# Tuning an antibody against a SAP domain

The surface this antibody covers is a short loop and the beginning of the following helix, plus a lysine from an earlier helix. It mixes positive and negative charges with a few hydrophobic side chains, and it belongs to a SAP domain-containing protein from Sauria.

Target sequence: MSCSPVNVKKLKVSELKEELKKRRLSDKGLKADLMERLQAALDQEEAGGGAAVNPPPSRGRGGAAS

Starting antibody Fv: VH: QVQLQESGPGLVKPSETLSLTCTVSGGSVSSGNYYWGWIRQPPGKGLEWIGSIDDDRITDYNPSLKSRVTISVDTSKNQFSLKMNSMTAADTAVYYCARGGEESKGDGGITTSSAFRYWGQGTLVTVSS VL: QSALTQPPSVSGAPGQRVAISCTGSSANIGAGNSVHWYQQLPRTAPKLLIYGNNKRPSGVPDRFSGSQSGTSASLVITGLQPEDEADYFCQSYDDSLDALVFGTGTKVTVL

Modelled complex:
Amino acid sequence: MSCSPVNVKKLKVSELKEELKKRRLSDKGLKADLMERLQAALDQEEAGGGAAVNPPPSRGRGGAAS
Amino acid sequence: QVQLQESGPGLVKPSETLSLTCTVSGGSVSSGNYYWGWIRQPPGKGLEWIGSIDDDRITDYNPSLKSRVTISVDTSKNQFSLKMNSMTAADTAVYYCARGGEESKGDGGITTSSAFRYWGQGTLVTVSS
Amino acid sequence: QSALTQPPSVSGAPGQRVAISCTGSSANIGAGNSVHWYQQLPRTAPKLLIYGNNKRPSGVPDRFSGSQSGTSASLVITGLQPEDEADYFCQSYDDSLDALVFGTGTKVTVL
């Protein structure tokens, strides 16, 4: 019940990138890399009722786009 | 069990176009969350990713080769193909087709990743003047 | 040059442990991109040994293990056997090159 019930396997590349951008995560990689990254984020959110730490900042510098 | 087999010419003249086909059996090119790739290996050297095509038909190419590479799928023949223009001696290599992506989940199978689980046996392509 | 660097060779006696490093950068392994490992026996196609940094596909013995830390990864073979003599390659995605990249390869010799 954390976020919307996202099924990573059903998403197209454009939808994967949109979901990653909402979470301020990198949208670099092939489809499989995007799916893996988004699934890890969703798993973290599902565990997250007492998620203690502040989210790590996104890359704060103007490094490679992500 | 899925099997992949490369076919095409073993000898290509400089400046000509390489055309290779990968025939898939024991599975479908048009189903699942798979991606279909081409990887090459010059004799005695390492592996180079050429490109891949996913289940949404999105192609991704190695930018070092992108200007002369096309990967496509023929669902009626259960095949995917590589065309590479303007071949030179530096393109002499064993060419592999491969499948990656999500495998069966029921036994703790592979989650989605950019790894290639299944490979063809490879076909040597020599570019010789 | 190569985005993922491996030692050219390592060796060990039967039963020993060997480790193969895969040294990357902030653009690939250090960007959080997973590392995969392949075994290539002479004149054969690569075979997937490890995916997602540390996972084994079915059929791969548990004496093969992988790990990742920082910008590098490692494949460890314990209980080294004669049939482990092969070339080993790591693979990751490189955000700067916009490409899948393979490591330079390591020949494992069983003494």
């Amino acid at each position: 019940m954390s976020c919307s019930p996202v099924n990573v396997k059903k998403l197209k590349v454009s939808e994967l990138k949109e979901e990653l951008k909402k979470r301020r995560l990198s949208d670099k990689g092939l489809k499989a890399d995007l799916m893996e990254r988004l699934q890890a984020a969703l798993d973290q959110e599902e565990a997250g009722g007492g998620a203690a730490v502040n989210p790590p900042p996104s890359r704060g510098r103007g490094g490679a786009a992500s | 069990q899925v099997q992949l087999q490369e076919s095409g010419p073993g000898l290509v003249k400089p400046s000509e176009t390489l055309s290779l086909t990968c025939t898939v059996s024991g599975g479908s090119v048009s189903s699942g969350n798979y991606y279909w790739g081409w990887i090459r290996q010059p004799p005695g050297k390492g592996l180079e990713w050429i490109g891949s095509i996913d289940d949404d038909r999105i192609t991704d190419y190695n930018p070092s080769l992108k200007s002369r590479v096309t990967i496509s799928v023929d669902t009626s023949k259960n095949q995917f193909s590589l065309k590479m223009n303007s071949m030179t001696a530096a393109d002499t290599a064993v060419y592999y087709c491969a499948r990656g992506g999500e495998e069966s989940k029921g036994d703790g199978g592979i989650t989605t990743s950019s790894a290639f689980r299944y490979w063809g046996q490879g076909t040597l392509v020599t570019v010789s003047s | 040059q190569s985005a993922l660097t491996q030692p050219p060779s390592v060796s060990g006696a039967p039963g020993q442990r060997v480790a193969i490093s895969c040294t990357g950068s902030s653009a690939n392994i250090g960007a959080g991109n997973s590392v995969h490992w392949y075994q290539q026996l002479p004149r054969t196609a690569p075979k997937l040994l490890i995916y997602g940094n540390n996972k084994r596909p079915s059929g791969v013995p548990d004496r093969f293990s992988g790990s990742q830390s920082g910008t590098s990864a490692s494949l460890v073979i314990t209980g080294l056997q004669p049939e482990d003599e092969a070339d080993y390659f790591c693979q990751s995605y490189d955000d700067s090159l916009d490409a899948l990249v393979f490591g330079t390869g390591t020949k494992v010799t069983v003494l």

HC and LC denote the antibody's heavy and light chains, each numbered sequentially. All structures here are models, so every effect on binding is a prediction rather than a measurement. Each mutant is built on, and compared with, the current lead, which is initially the starting design.

## LC aspartate 95 to asparagine

What happens when this CDR-L3 residue loses its charge?

Result: Predicted affinity is about the same, and the lead stays. Asparagine rests against target Lys28 just as aspartate did, suggesting that this contact does not need a negative charge.

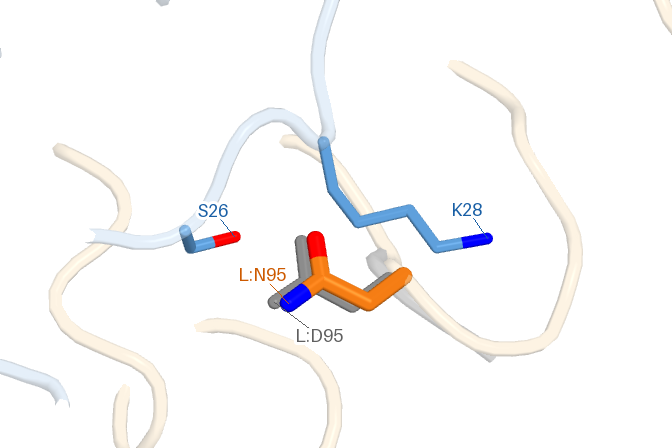
LC aspartate 95 to asparagine beside target Ser26 and Lys28, with the old side chain gray, the new one orange and target residues blue. Throughout, dashed lines are the polar contacts of just the one model drawn; the text goes by what most predictions agree on, which may be fewer bonds.

## HC lysine 105 to phenylalanine

How does an aromatic ring fare here in CDR-H3?

Result: The mutant is expected to be a weaker binder and is dropped. Neither side chain touches the target consistently. HC Asn33 and HC Asp56 gain hydrogen bonds to the backbone of target Lys9 and Val13, respectively, so the contacts do not explain the decline.

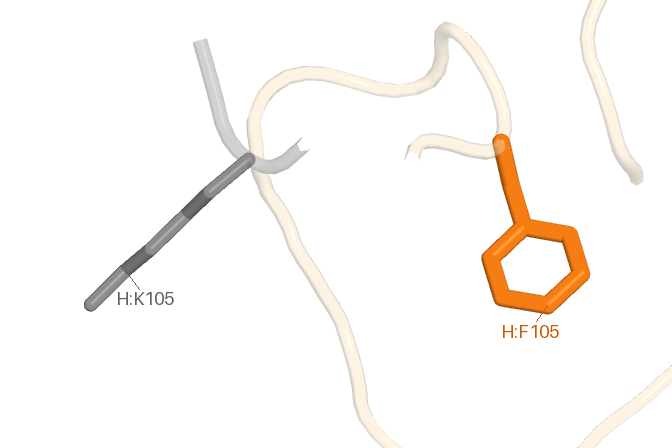
HC lysine 105 to phenylalanine, with the old binder laid onto the new pose and no target residue close enough to draw.

## HC aspartate 55 to asparagine, LC tyrosine 93 to asparagine

What do asparagines in CDR-H2 and CDR-L3 do together?

Result: Predicted affinity is far lower, and neither is kept. In the lead, HC Asp55 forms a salt bridge with target Lys31, while LC Tyr93 lies across target Lys28, Gly29 and Leu30. The mutant cannot be placed reliably on the target. Losing the charge, the broad ring or both could be responsible.

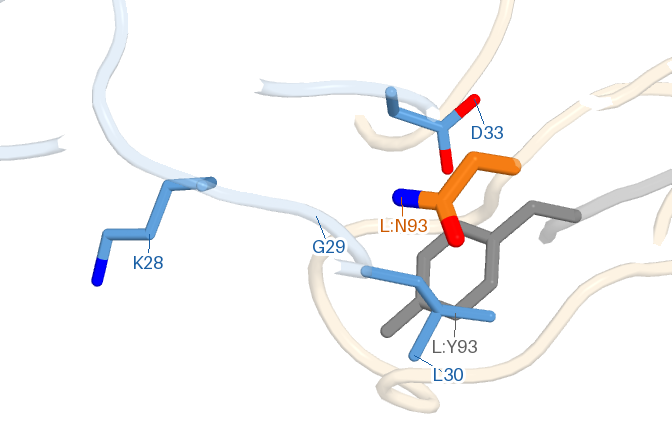
LC tyrosine 93 to asparagine near target Lys28, Gly29, Leu30 and Asp33.

## HC aspartate 54 to tyrosine

How does CDR-H2 respond to a tyrosine?

Result: This is expected to be a much weaker binder, so the lead stands. HC Asp54 sits against target Lys31, and with tyrosine no dependable binding arrangement emerges. A bulky neutral ring may disrupt the run of aspartates around that lysine.

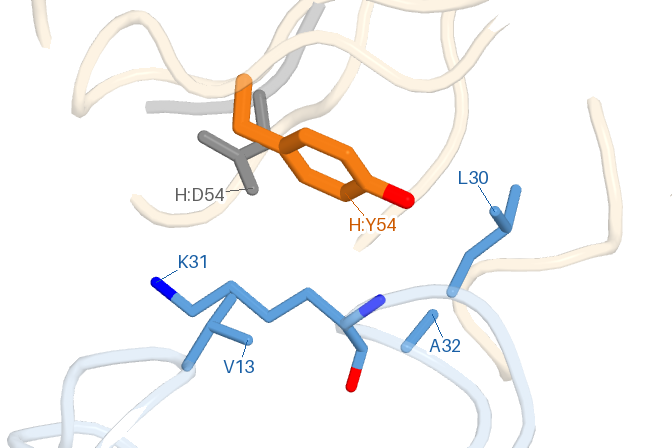
HC aspartate 54 to tyrosine, laid onto the earlier design's pose near target Val13, Leu30, Lys31 and Ala32.

## HC aspartate 107 to alanine, LC aspartate 95 to asparagine

What follows from removing an acid from each chain's CDR3?

Result: Predicted affinity is higher, and both mutations enter the current lead. LC Asn95 preserves the contact with target Lys28, while HC position 107 has no lasting target contact before or after. The LC mutation made no clear difference alone, which points to the alanine or the combination, though the contacts reveal no mechanism.

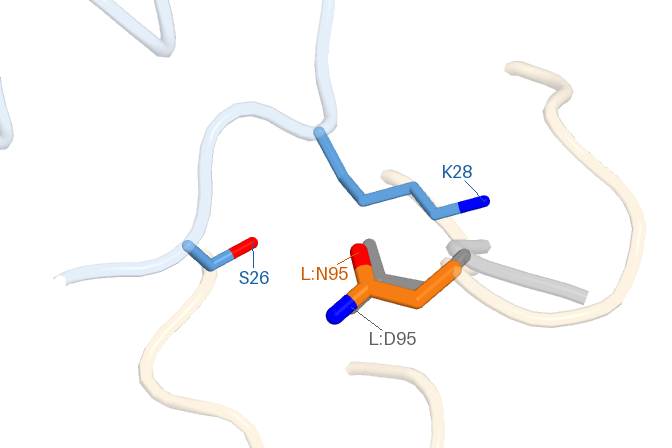
LC aspartate 95 to asparagine next to target Ser26 and Lys28.

## HC tyrosine 35 to leucine

What does a smaller, aliphatic side chain do in CDR-H1?

Result: The mutant is expected to be a stronger binder and becomes the current lead. Tyrosine touched target Ala32, whereas leucine meets target Leu30, and HC Thr112 picks up contact with Ala32. A better hydrophobic fit between the two leucines plausibly outweighs two losses: the packing of HC Glu102 against target Lys9, and the salt bridge from LC Asp98 to target Lys28.

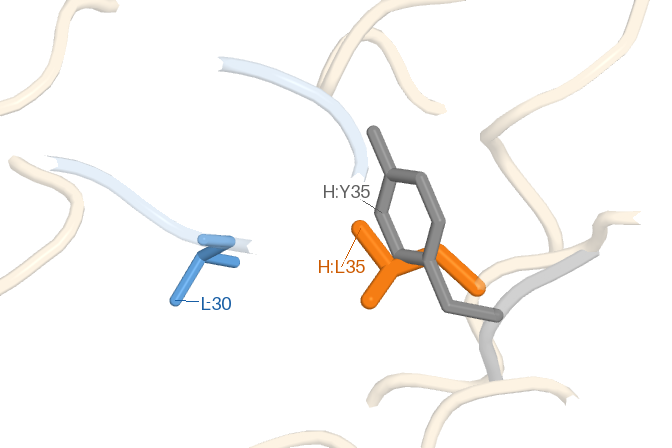
HC tyrosine 35 to leucine beside target Leu30, with the old binder laid onto the new pose.

## HC serine 104 to aspartate, HC lysine 105 to phenylalanine

How do these neighboring CDR-H3 mutations behave together?

Result: Predicted affinity barely moves, and neither is adopted. Both positions lack steady target contacts before and after. The antibody shifts, bringing HC Asp54 against target Lys31 and forming salt bridges from HC Asp56 to target Lys12 and from LC Asp98 to target Lys28, without a net benefit.

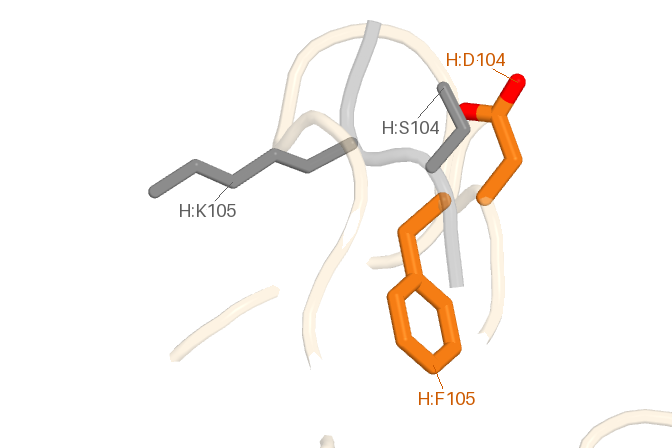
HC serine 104 to aspartate and HC lysine 105 to phenylalanine, with no target residue near enough to show.

## HC serine 113 to lysine

What does a long, positive side chain do at this CDR-H3 position?

Result: A far weaker binder is expected, and the serine stays. It only grazes target Ala32 and Glu36, and the lysine mutant has no trustworthy modeled placement. Although lysine could in principle pair with the glutamate, there may be too little room beside the helix.

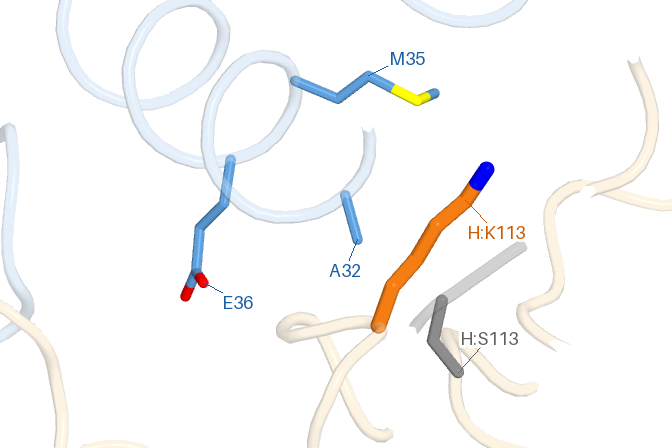
HC serine 113 to lysine near target Ala32, Met35 and Glu36.

## HC lysine 105 to phenylalanine

How does this mutation fare alone in the current lead?

Result: Predicted affinity is essentially level, so the lead is unchanged. Position 105 again makes no stable contact, while HC Asp54, HC Asp56 and LC Asp98 gain contacts with target Lys31, Lys12 and Lys28, respectively. The same mutation was unfavorable in the starting design, so its effect seems to depend on the surrounding sequence.

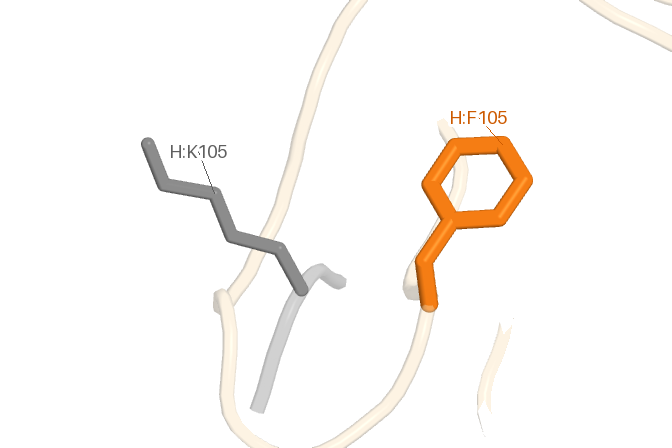
HC lysine 105 to phenylalanine, with no target residue in drawing range.

## HC serine 114 to aspartate

What happens with a negative charge at this point in CDR-H3?

Result: Predicted affinity is lower, and the mutation is set aside. Serine donates a hydrogen bond to target Asp33, whereas aspartate presses a like charge against it. The antibody shifts, and the lost bond and likely repulsion appear to outweigh new contacts from HC Asp54 to target Lys31 and from LC Asp98 to target Lys28.

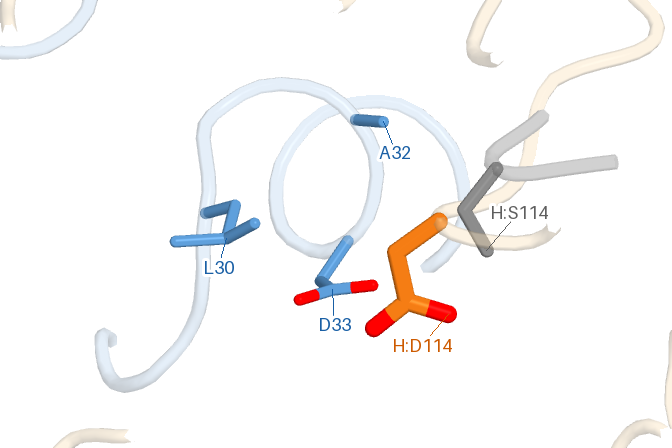
HC serine 114 to aspartate beside target Leu30, Ala32 and Asp33.

## HC serine 104 to aspartate

What does this CDR-H3 mutation do by itself?

Result: The mutant is expected to bind about as well as the lead, which is retained. Neither serine nor aspartate engages the target steadily, which may explain the tolerance. HC Asp54 gains contact with target Lys31, to no evident advantage.

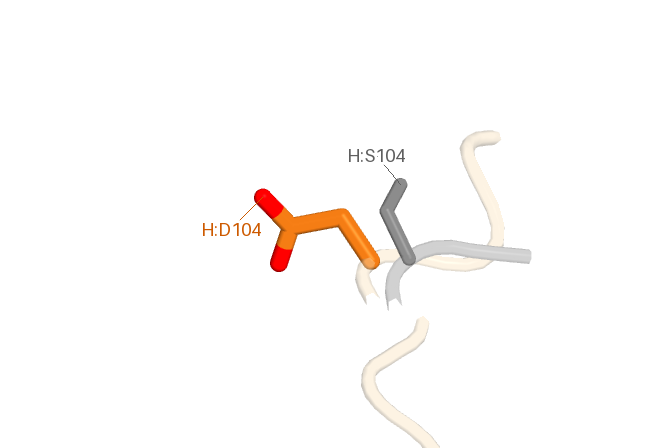
HC serine 104 to aspartate, with the old binder laid onto the new pose and no target residue close enough to appear.

## HC lysine 105 to phenylalanine, HC phenylalanine 116 to isoleucine

What comes of removing one CDR-H3 ring and adding another?

Result: Predicted affinity is similar, and the pair is not carried forward. Neither position holds a target contact in either design. Elsewhere, HC Leu35 reaches target Ala32, HC Asp54 meets target Lys31, and HC Glu102 touches target Lys9. Extra contacts evidently need not mean a better design.

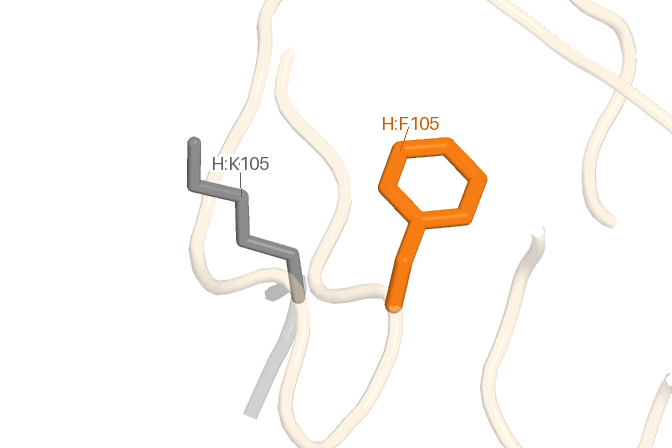
HC lysine 105 to phenylalanine, with the old binder laid onto the new pose and no target residue near enough to draw.

## HC aspartate 55 to tyrosine, HC serine 114 to leucine

How do larger side chains in CDR-H2 and CDR-H3 fare together?

Result: Predicted affinity falls steeply, and both are discarded. Tyrosine cannot reproduce the salt bridge to target Lys31, and leucine's side chain cannot hydrogen-bond to target Asp33. The model settles on no convincing complex, and the two effects cannot be separated.

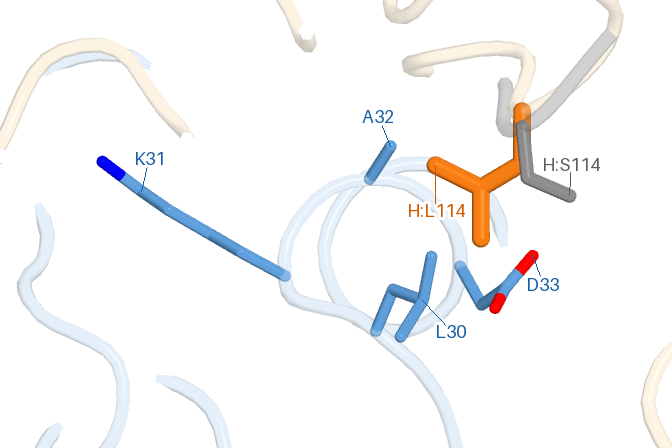
HC serine 114 to leucine, laid onto the earlier design's pose near target Leu30, Lys31, Ala32 and Asp33.

## HC aspartate 55 to tryptophan, HC serine 113 to leucine

What about this hydrophobic pair in the same two loops?

Result: The mutant is expected to be a much weaker binder and is not kept. Tryptophan lies against target Lys31 and Met35 in place of the salt bridge, while leucine only brushes target Ala32. The antibody moves, HC Asn33 loses target Met35, and LC Asp98 pairs with target Lys28. Lost charge, added bulk or both may be the cause.

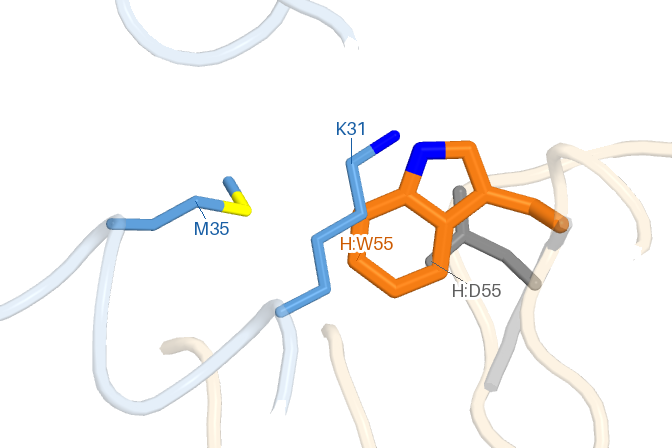
HC aspartate 55 to tryptophan beside target Lys31 and Met35.

## LC alanine 31 to phenylalanine

What does a large ring do in CDR-L1?

Result: Predicted affinity is far lower, so alanine remains. It has no regular target contact, whereas phenylalanine reaches target Ser26. The antibody shifts and HC Thr112 loses target Ala32, although HC Asp54 gains target Lys31 and HC Asp56 gains target Lys12 and the Val13 backbone. The ring may push the antibody into a poorer overall fit.

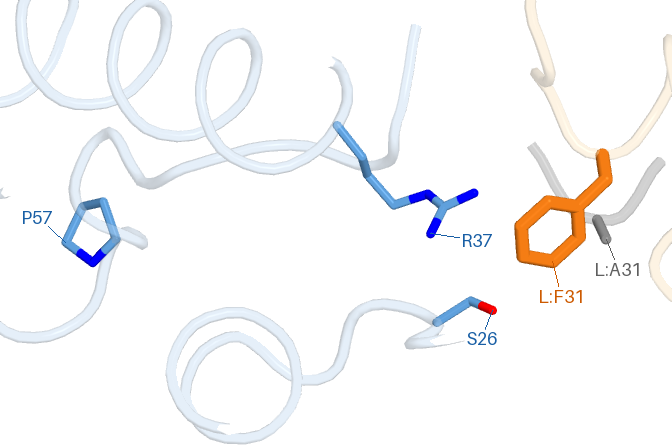
LC alanine 31 to phenylalanine near target Ser26, Arg37 and Pro57.

## HC aspartate 54 to leucine

How does a branched hydrophobic residue fare in CDR-H2?

Result: A much weaker binder is expected, and the lead holds. Leucine packs against target Lys31, which aspartate only skims in this lead. But the antibody shifts, HC Asp55 and HC Asp56 lose their salt bridges to Lys31, and HC Leu35 leaves target Leu30. New contacts from HC Asn33 to target Lys9 and HC Ser113 to target Glu36 do not compensate. Like tyrosine, leucine seems to unsettle this acidic loop.

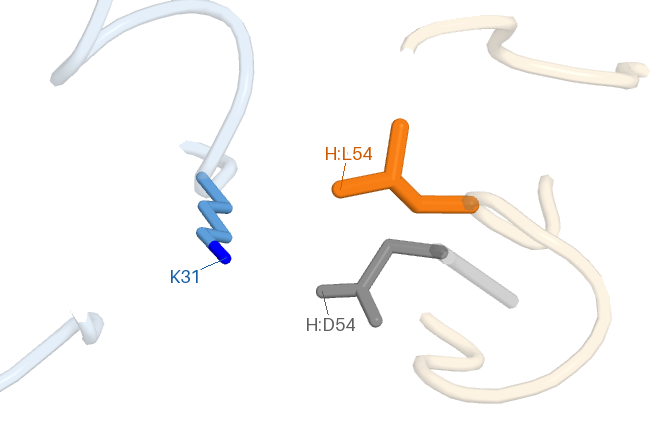
HC aspartate 54 to leucine next to target Lys31.

## HC aspartate 60 to asparagine, HC glycine 108 to serine

What do these modest changes in CDR-H2 and CDR-H3 do?

Result: Predicted affinity is roughly unchanged, and neither is taken up. Asparagine keeps aspartate's contact with target Leu30, which probably needs no charge. Serine just reaches target Gln39, where glycine had no steady contact. HC Asp54 and HC Asp56 add packing against target Lys31, and Asp56 pairs with target Lys12, while HC Thr112 loses target Ala32.

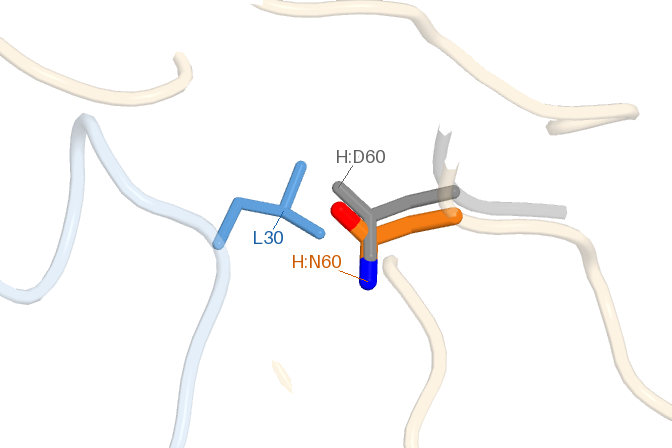
HC aspartate 60 to asparagine beside target Leu30.

## HC leucine 35 to proline, LC tyrosine 93 to phenylalanine

How do these CDR-H1 and CDR-L3 mutations combine?

Result: Predicted affinity is lower, and the lead is kept. The antibody shifts, and proline touches target Ala32 instead of Leu30. Phenylalanine retains tyrosine's contacts with target Lys28 and Gly29 but also loses Leu30. Uncovering that leucine is a plausible cause, though neither mutation can be singled out.

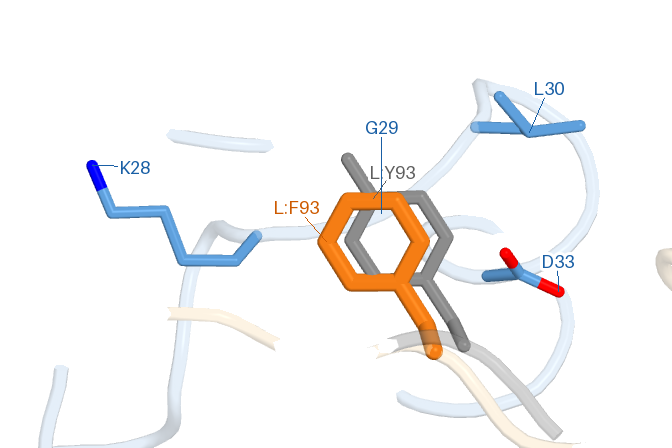
LC tyrosine 93 to phenylalanine near target Lys28, Gly29, Leu30 and Asp33.

## The final design

The best design carries HC tyrosine 35 to leucine, HC aspartate 107 to alanine and LC aspartate 95 to asparagine. It is expected to be a much stronger binder than the starting antibody, and its interface is modeled with moderate confidence.

Final sequence: VH: QVQLQESGPGLVKPSETLSLTCTVSGGSVSSGNYLWGWIRQPPGKGLEWIGSIDDDRITDYNPSLKSRVTISVDTSKNQFSLKMNSMTAADTAVYYCARGGEESKGAGGITTSSAFRYWGQGTLVTVSS VL: QSALTQPPSVSGAPGQRVAISCTGSSANIGAGNSVHWYQQLPRTAPKLLIYGNNKRPSGVPDRFSGSQSGTSASLVITGLQPEDEADYFCQSYDNSLDALVFGTGTKVTVL

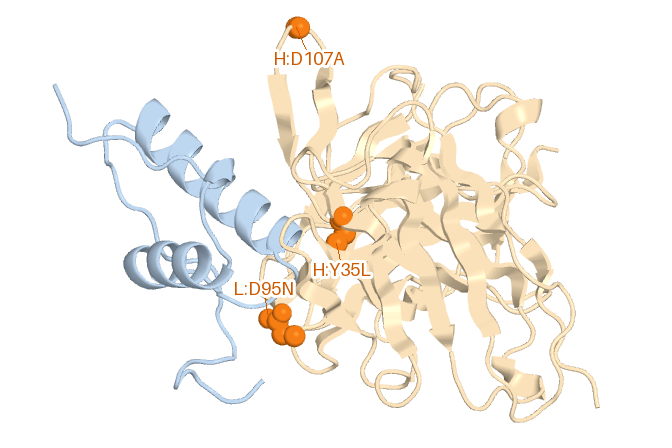
The whole final complex, with the target pale blue, the binder pale orange and side chains that differ from the start as orange spheres.

## What this target wants from a binder

The predictions favor a close, largely hydrophobic cover over target Leu30. HC Leu35, HC Trp49, LC Tyr93 and LC Leu100 provide it, with HC Asp60 alongside. The tyrosine also spans target Lys28 and Gly29, and a neutral asparagine at LC 95 is enough beside Lys28.

Target Lys31 calls for acidic partners. HC Asp55 and HC Asp56 form the salt bridges, and neighboring HC Asp54 fares better than either larger, neutral replacement. Every mutant lacking Asp55 has far lower predicted affinity, though each also carries a second mutation. HC Glu102 supplies another salt bridge, to target Lys9.

Along the helix, the models favor compact polar residues. HC Ser114 hydrogen-bonds to target Asp33, LC Ser34 to target Glu36, and LC Asn33 to target Arg37. HC Thr112 rests on target Ala32 and Met35, and HC Asn33 also touches Met35.

The predictions argue against a negative charge facing target Asp33, against bulk at HC 54, HC 113 or LC 31, and against any new contact that costs the hold on target Leu30 and Lys31.